Designing a nanobody against a probable glycine cleavage system H protein

The surface at issue is a patch of beta strands and neighbouring loops on the probable glycine cleavage system H protein from Candidatus Verstraetearchaeota. The binder is a nanobody (VHH) of 117 residues, with three recognition loops, CDR1, CDR2 and CDR3. Every structure and outcome here is computed, and nothing has been measured.

Target sequence: MSDFIDVAGNLVKKDLKYAKTHEWIDLSTTPSKVGISDFAQRSLHDVVYADLPKVGQAVKRGLALCTLESIKAVAEVYSPVDGIVVEVNSELESKPELVNKDPYGSGWLVKLQVTGGTEGLLAAEEYSDLVRKQL

Starting binder: EVQLVESGGGLVQPGGSLTLSCAASGFTFSEAYMAWYRQAPGKKRELVAFISDNGITYYMDSVKGRFTISRDNAKNSVYLQMNSLRAEDTAVYYCAAYDLSTGETSWGQGTLVTVSS

A model of the two together, with the target as the first chain:
């Protein structure tokens, strides 16, 4: 819990950067992991399928990265930065519920080699304020 | 229309070196991301090395320290210098170009690299 900000039961991990569309990126490592926030996975409900991109695919900040399908909805996940996909979480092929159970850990979606587009990312405190406004 | 033409493949002994070249046309090369992929028989195609328009590079773990990707925007060409070659490097090598704005990838026809004693 010391690694998290608690926003009415929605956890925000402190050491990550966030997009306004609820994606996180861990810039402390290269390649950088990307996933969706606890707030996003709660809103989406049980994920049953992840349509992940191909390794080697170029991505641009704000354009589609992948699609998550849940029991309630289909959600587009947008890339938080410019980069290239260097790894996908193959465990999500058989265990898509990891996105719900461990969104900041084993529920990661892709790893990117970042090439740019980091200027608009939110720190955890800024993202927490955005989550509060949406409650 | 995009064209990517690889060259430089061949038969080489373990420990040897090859330089692959890819000549590109039909797009603004200086703004494109460029990559090398390889595919061994019965295996999935895998990303070997990548270079962005401003020179940021990536290498798969098994080739780090042995392979070097570079680009020459004046010649519209990307290169892969392959040193200390191993049997597991045997594959068809493909040049790829990325349109970052659409996410579309263009491919060359491939050049065969065989590492055998």
């Amino acid at each position: 819990m010391s690694d998290f900000i608690d926003v009415a039961g929605n956890l925000v991990k402190k050491d990550l950067k966030y997009a306004k569309t609820h994606e996180w990126i861990d810039l402390s490592t290269t390649p950088s992991k990307v996933g969706i926030s606890d707030f996003a996975q709660r809103s989406l409900h049980d994920v049953v399928y992840a349509d992940l991109p191909k390794v080697g695919q170029a991505v641009k900040r704000g354009l589609a990265l992948c699609t998550l399908e849940s029991i309630k909805a289909v959600a587009e996940v947008y890339s938080p930065v410019d980069g290239i996909v260097v790894e996908v979480n193959s465990e999500l092929e058989s265990k898509p519920e990891l996105v719900n159970k461990d969104p900041y850990g084993s529920g990661w979606l892709v790893k990117l080699q970042v090439t740019g587009g980091t200027e608009g990312l939110l720190a955890a405190e800024e993202y927490s304020d955005l989550v509060r406004k949406q409650l | 229309e995009v064209q990517l033409v690889e060259s430089g493949g061949g038969l080489v002994q373990p420990g040897g070196s090859l330089t692959l070249s890819c000549a590109a046309s039909g797009f603004t090369f200086s703004e494109a991301y460029m990559a090398w992929y390889r595919q061994a028989p019965g295996k999935k195609r895998e990303l070997v090395a990548f270079i962005s328009d401003n020179g940021i590079t990536y290498y798969m773990d098994s080739v780090k320290g042995r392979f070097t990707i570079s680009r020459d925007n004046a010649k519209n060409s990307v290169y892969l210098q392959m040193n200390s070659l191993r049997a597991e490097d045997t594959a068809v090598y493909y040049c790829a170009a990325y349109d970052l704005s659409t996410g579309e990838t263009s491919w060359g026809q491939g050049t065969l690299v065989t590492v055998s004693s």

Residues are numbered sequentially along each chain, not by an antibody scheme. The target patch comprises G56, A58, D82, G83, I84, V86, Q113, V114 and T115 in strands, and V55, K60 and L63 in loops. Each candidate is made from, and compared with, the parent, meaning the best design so far. The first parent is the starting binder, which cannot be placed reliably on the target.

1. The first candidate combines Y33→Q in the binder's CDR1 with S52→Q in CDR2. With the parent's placement uncertain, neither old residue has a known partner. Does the pair help or harm predicted binding? Result: It harms it, and the parent stays. The candidate has no reliable placement either, so contacts cannot explain the decline. It could come from losing an aromatic ring, from lengthening a small polar side chain, or from both.

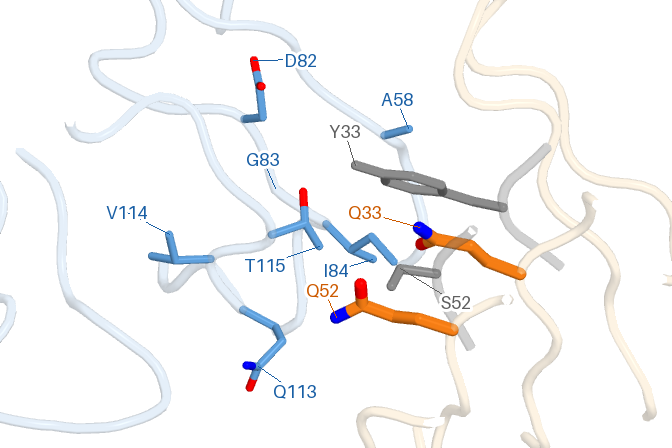
Binder substitutions Y33→Q and S52→Q, with old side chains gray, new ones orange, and target residues, including A58, I84 and T115, blue. In every panel, a dashed line is a polar contact in that particular model; the text goes by what most predictions agree on, which may be fewer bonds.

2. Binder F50, in CDR2, likewise has no assignable contacts. With F50→I, is the binder expected to become less sticky toward the target? Result: No, it is predicted to be about equally sticky, and F50 is retained. The placement remains unsettled. Isoleucine preserves hydrophobic character without the ring, which may be all this position needs in this parent.

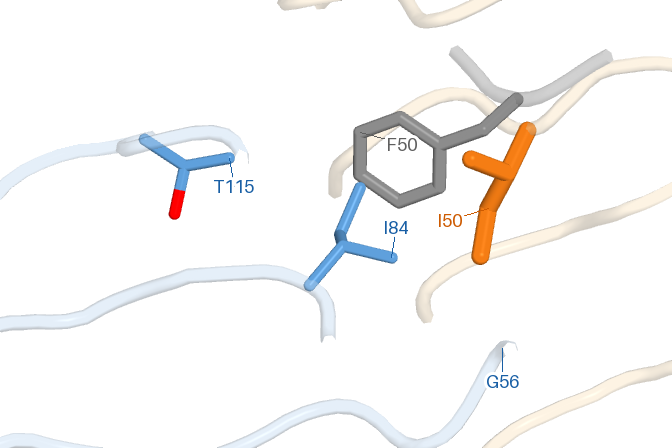
Binder substitution F50→I, with target G56, I84 and T115.

3. The substitutions T57→S and Y58→L alter adjacent residues of the binder's CDR2, whose partners are undetermined. What outcome for binding would you anticipate? Result: A predicted decline, so neither is kept. There is still no dependable interface to inspect. Serine lacks threonine's methyl branch, and leucine lacks tyrosine's ring and hydroxyl, but this candidate cannot separate their effects.

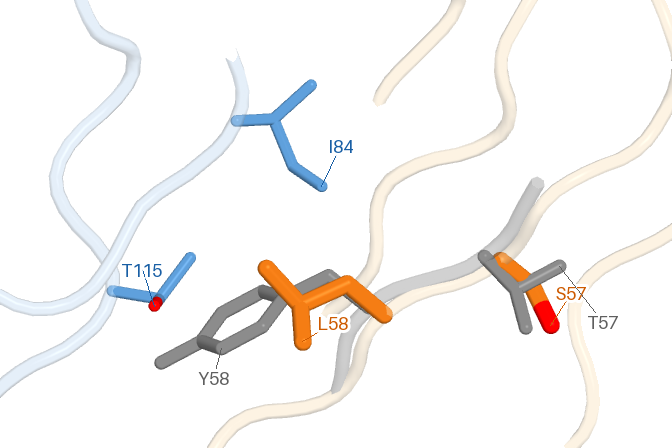
Binder substitutions T57→S and Y58→L, with target I84 and T115.

4. In the binder's CDR3, S101→V replaces a small polar residue, with no established contact, by a branched hydrophobic one. Is there reason to worry about binding? Result: Yes, binding is predicted to worsen, and the parent stands. No trustworthy contacts emerge to say why. One possibility is that this part of the loop prefers a polar side chain.

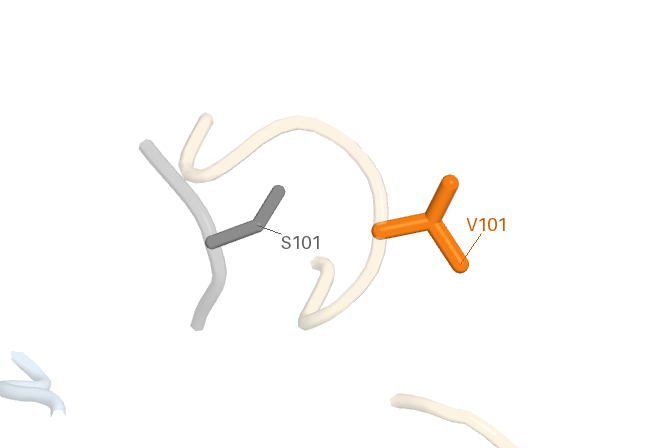
Binder substitution S101→V, with no target residue near enough to draw.

5. The substitution Y58→G removes the whole side chain from a binder CDR2 residue whose partners are still unknown. Does it help or harm? Result: It harms predicted binding, and Y58 stays. The complex remains too uncertain to offer an explanation. Glycine gives up the ring's packing surface and makes the backbone more flexible, and either could be costly.

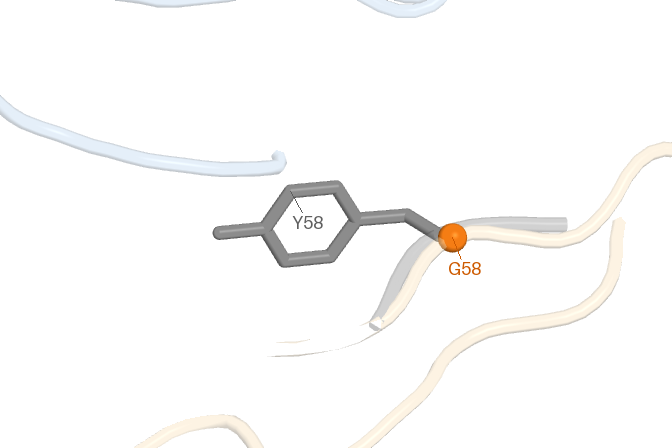
Binder substitution Y58→G, with no target residue within drawing range.

6. Binder I56 is a hydrophobic CDR2 residue with no defined contact in this parent. Does I56→S make the modelled binder less sticky? Result: Yes, it is predicted to be less sticky, so I56 is kept. This candidate also lacks a settled position on the target. The loss of nonpolar bulk is a plausible cause, though no contact confirms it.

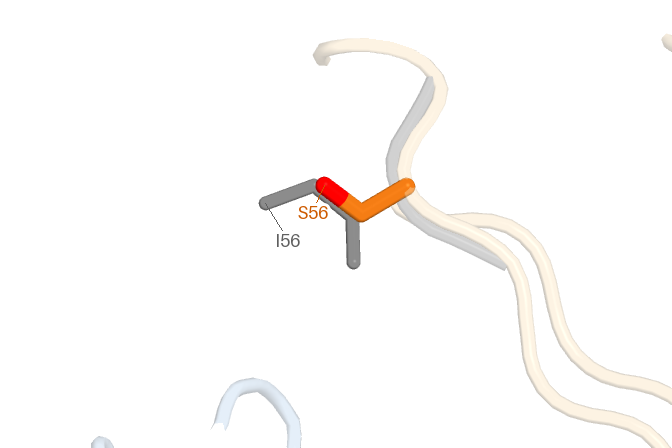
Binder substitution I56→S, with no target residue close enough to appear.

7. Together, Y98→D and S101→E put two acidic side chains into the binder's CDR3, where neither old residue has an identifiable partner. What would you expect for binding? Result: A predicted improvement, and this candidate becomes the parent. The binder now takes a definite position, with its D98 resting against target A58 and its E101 lying against target K60 and forming a salt bridge to it. Pairing a carboxylate with that positively charged lysine plausibly helps to locate the loop, although the gain belongs to the two substitutions jointly.

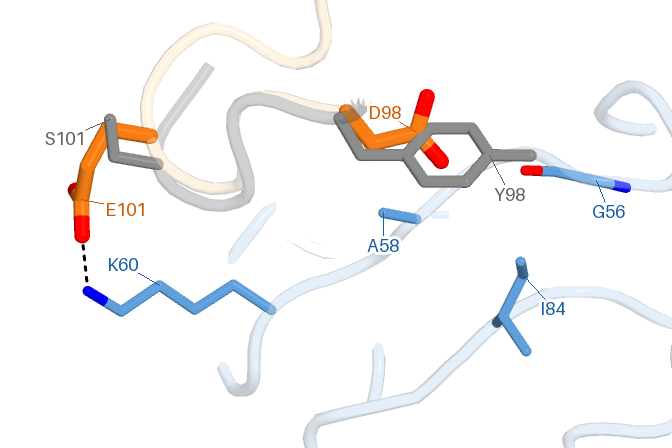
Binder substitutions Y98→D and S101→E, with target G56, A58, K60 and I84.

8. In the new parent, binder E101 touches target K60 and pairs with its charge. Should E101→V be a cause for concern? Result: Yes, predicted binding weakens, and E101 is retained. Valine makes no lasting contact with the target and cannot form a salt bridge. The lost charge pair is a likely cause, but valine also fares worse than serine in candidate 4, so it may be a poor fit for this loop in its own right.

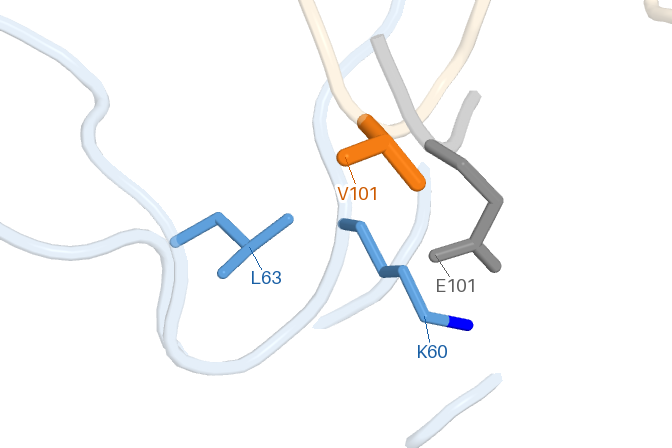
Binder substitution E101→V, with target K60 and L63.

9. Binder Y33, in CDR1, lies against target A58 and T115 and hydrogen-bonds to T115. Does Y33→S help or harm? Result: It harms predicted binding greatly, and the parent stays. The binder can no longer be placed with confidence. Serine has a hydroxyl too, but it is probably too short to reach the same partner, and it has no ring to cover the methyl groups of the target's alanine and threonine.

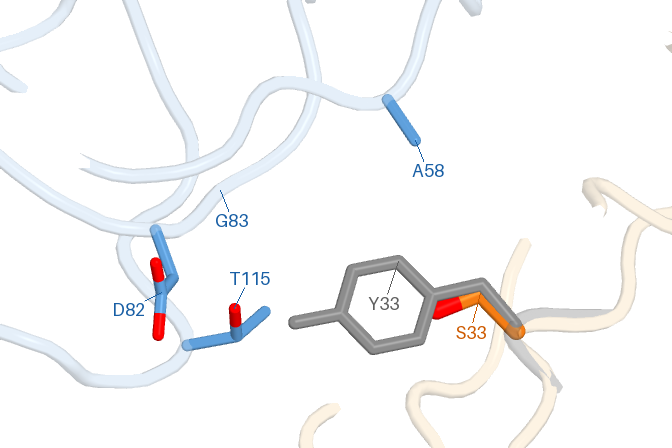
Binder substitution Y33→S, with target A58, D82, G83 and T115.

10. Binder Y58, in CDR2, rests on target V86 and Q113. With Y58→V, does the binder become less sticky? Result: Yes, it is predicted to be far less sticky, and the substitution is dropped. The binding position becomes uncertain again. A broad ring can probably span these target side chains where valine cannot. That fits the earlier declines with glycine and leucine, although leucine comes with a second substitution.

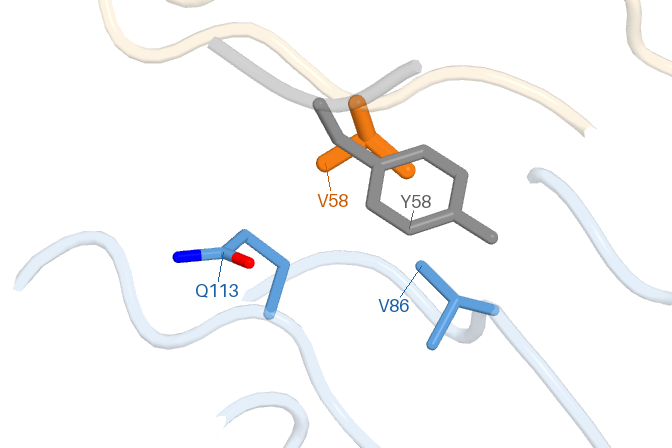
Binder substitution Y58→V, with target V86 and Q113.

11. Binder I56 in CDR2 touches target T115, and binder L100 in CDR3 touches target A58. What would you anticipate from I56→V together with L100→P? Result: A steep predicted decline, so the parent is unchanged. No reliable interface remains. Valine shortens the isoleucine by one carbon, while proline restricts the backbone and removes its amide hydrogen. Looser packing or a distorted CDR3 could be responsible, and neither substitution is tested alone.

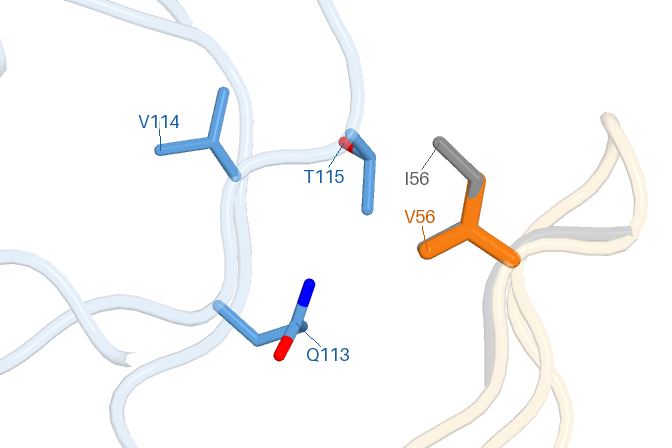
Binder substitution I56→V, with target Q113, V114 and T115.

12. Binder S52, in CDR2, sits against target T115. Is S52→L something to worry about? Result: Yes, binding is predicted to worsen sharply, and S52 stays. The candidate has no dependable position on the target. Since binder Y33 and I56 also gather around target T115, there is probably too little room for leucine, though the loss of serine's hydroxyl may matter as well.

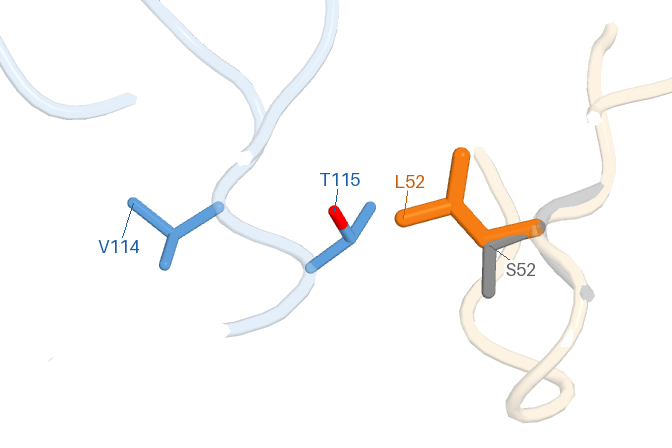
Binder substitution S52→L, with target V114 and T115.

13. The substitution S52→V puts a more compact hydrophobic residue in place of the same binder serine, beside target T115. Does it help or harm? Result: It does severe harm to predicted binding and is not kept. Once more the binder's placement is lost. Valine branches close to the backbone and may crowd the site despite its smaller size. Together with leucine, and more tentatively the glutamine of candidate 1, it suggests a position suited to something small and polar.

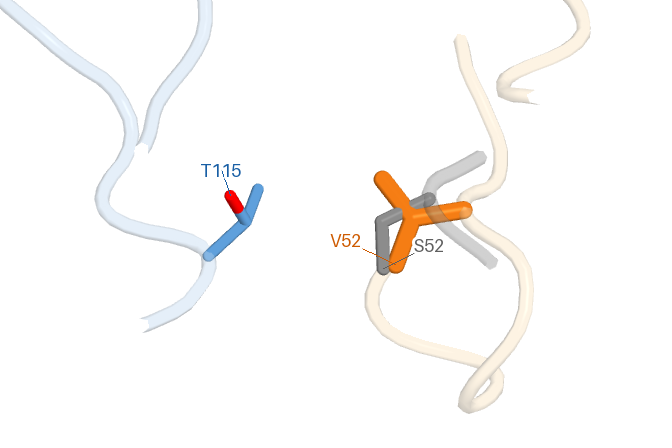
Binder substitution S52→V, with target T115.

14. Binder I56 contacts target T115, and binder E101 contacts target K60 and forms a salt bridge with it. With I56→R and E101→R, does the binder lose stickiness? Result: Yes, a great deal in the prediction, and both are discarded. Neither arginine can be assigned contacts. Binder R101 would be expected to repel the target's lysine, and binder R56 brings a long, charged side chain to a packing position. Either could account for the loss.

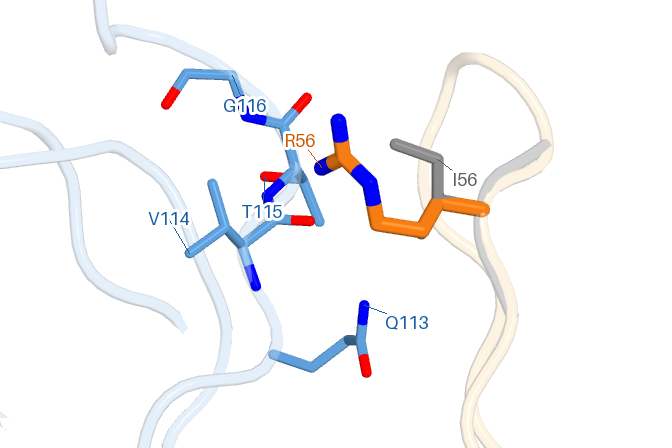
Binder substitution I56→R, with target Q113, V114, T115 and G116.

15. This candidate pairs E101→D with T105→K in the binder's CDR3. The old glutamate lies against target K60 in a salt bridge, while the old threonine has no consistent target contact. What outcome would you expect? Result: An improvement in predicted binding, and both substitutions pass into the new parent. Binder D101 keeps the salt bridge, though not the packing, and binder K105 hydrogen-bonds to the backbone of target G56. Lysine's long reach and terminal amino group suit a backbone carbonyl, so this bond may contribute, but the share of each substitution is unknown.

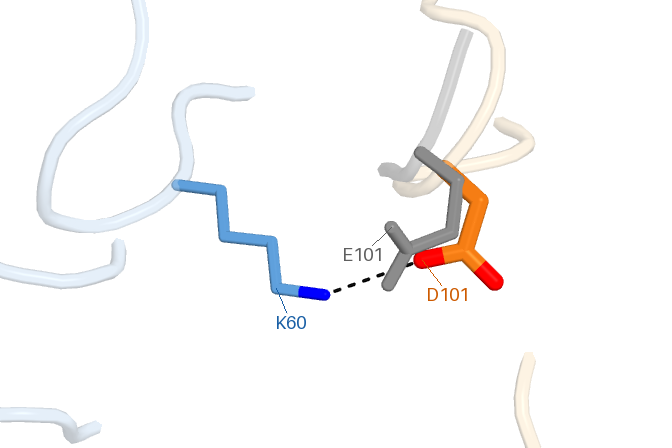
Binder substitution E101→D, with target K60.

16. Binder G103, in CDR3, has no side chain and makes no persistent contact with the target. Should G103→L raise concern for binding? Result: No, it is predicted to enhance binding greatly, and this candidate becomes the parent. Binder L103 settles against target A58, and binder L100 gains a backbone hydrogen bond to target K60. Alanine's small side chain leaves a nonpolar surface that leucine can cover. Replacing a flexible glycine may also steady the loop, which could explain the new bond nearby.

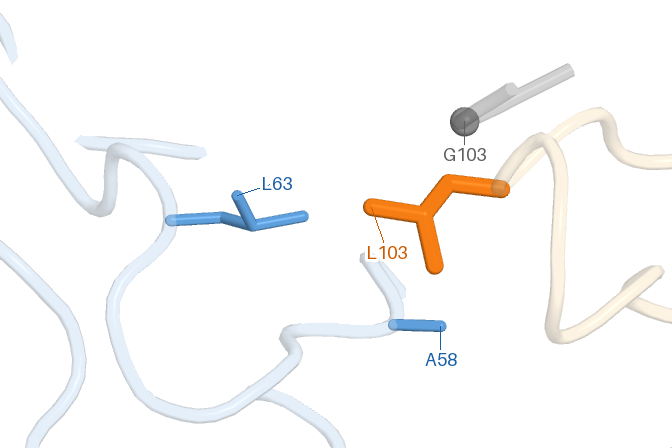
Binder substitution G103→L, with target A58 and L63.

17. Binder L103 now lies against target A58. Does L103→M, which offers a longer, unbranched hydrophobic side chain, help or harm? Result: Neither, really, as predicted binding is about the same, and the parent keeps L103. Methionine touches target K60 as well as A58, but the added reach brings no clear benefit. Covering the alanine, which both side chains do, is probably what matters.

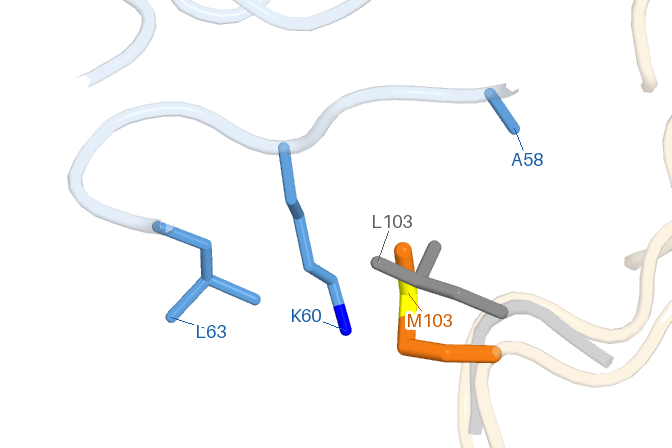
Binder substitution L103→M, with target A58, K60 and L63.

The best design overall is candidate 16, which differs from the starting binder by Y98→D, S101→D, G103→L and T105→K. It is predicted to bind far better than the start, and its interface is modelled with confidence.

Final binder: EVQLVESGGGLVQPGGSLTLSCAASGFTFSEAYMAWYRQAPGKKRELVAFISDNGITYYMDSVKGRFTISRDNAKNSVYLQMNSLRAEDTAVYYCAADDLDTLEKSWGQGTLVTVSS

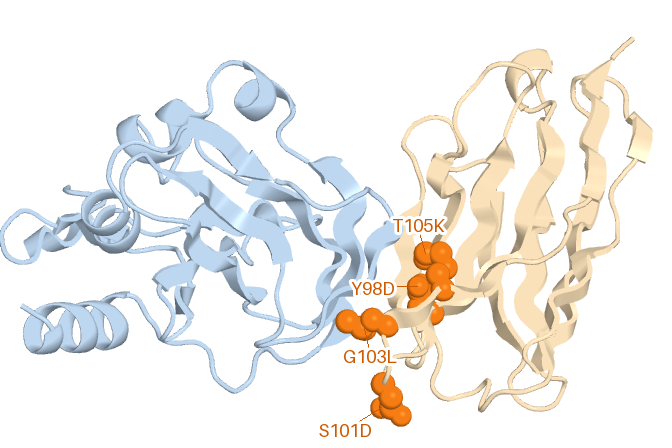
The whole final complex, with the target pale blue, the binder pale orange and the side chains that differ from the start as orange spheres.

The predictions favor a binder that surrounds target T115 with closely fitted side chains from CDR1 and CDR2. Binder Y33 spans target A58 and T115 and hydrogen-bonds to the threonine, a small serine suits binder position 52, and the hydrophobic binder I56 meets target Q113 and T115. Next to them, binder Y58 lays a large aromatic side chain over target V86 and Q113. Binder F50 touches target I84 and T115, but its tolerance of isoleucine is seen only in the starting design. Binder N54 hydrogen-bonds to the backbone of target T115 and is never varied.

In CDR3, the predictions favor leucine or methionine at binder position 103 to cover target A58, the clearest gain from a single substitution. They also favor designs with binder D98 beside target A58, binder K105 reaching the backbone of target G56, and an acidic residue at binder position 101, although all of these arrive in paired substitutions. The salt bridge from position 101 appears in earlier parents but is not among the final contacts, where target K60 is held by the backbone hydrogen bond from binder L100.

The changes to avoid in the binder, according to the predictions, are shrinking Y33 or Y58, enlarging S52, putting serine at position 56 and putting valine at position 101. Arginines at 56 and 101, and valine at 56 with proline at 100, are strongly disfavored as pairs.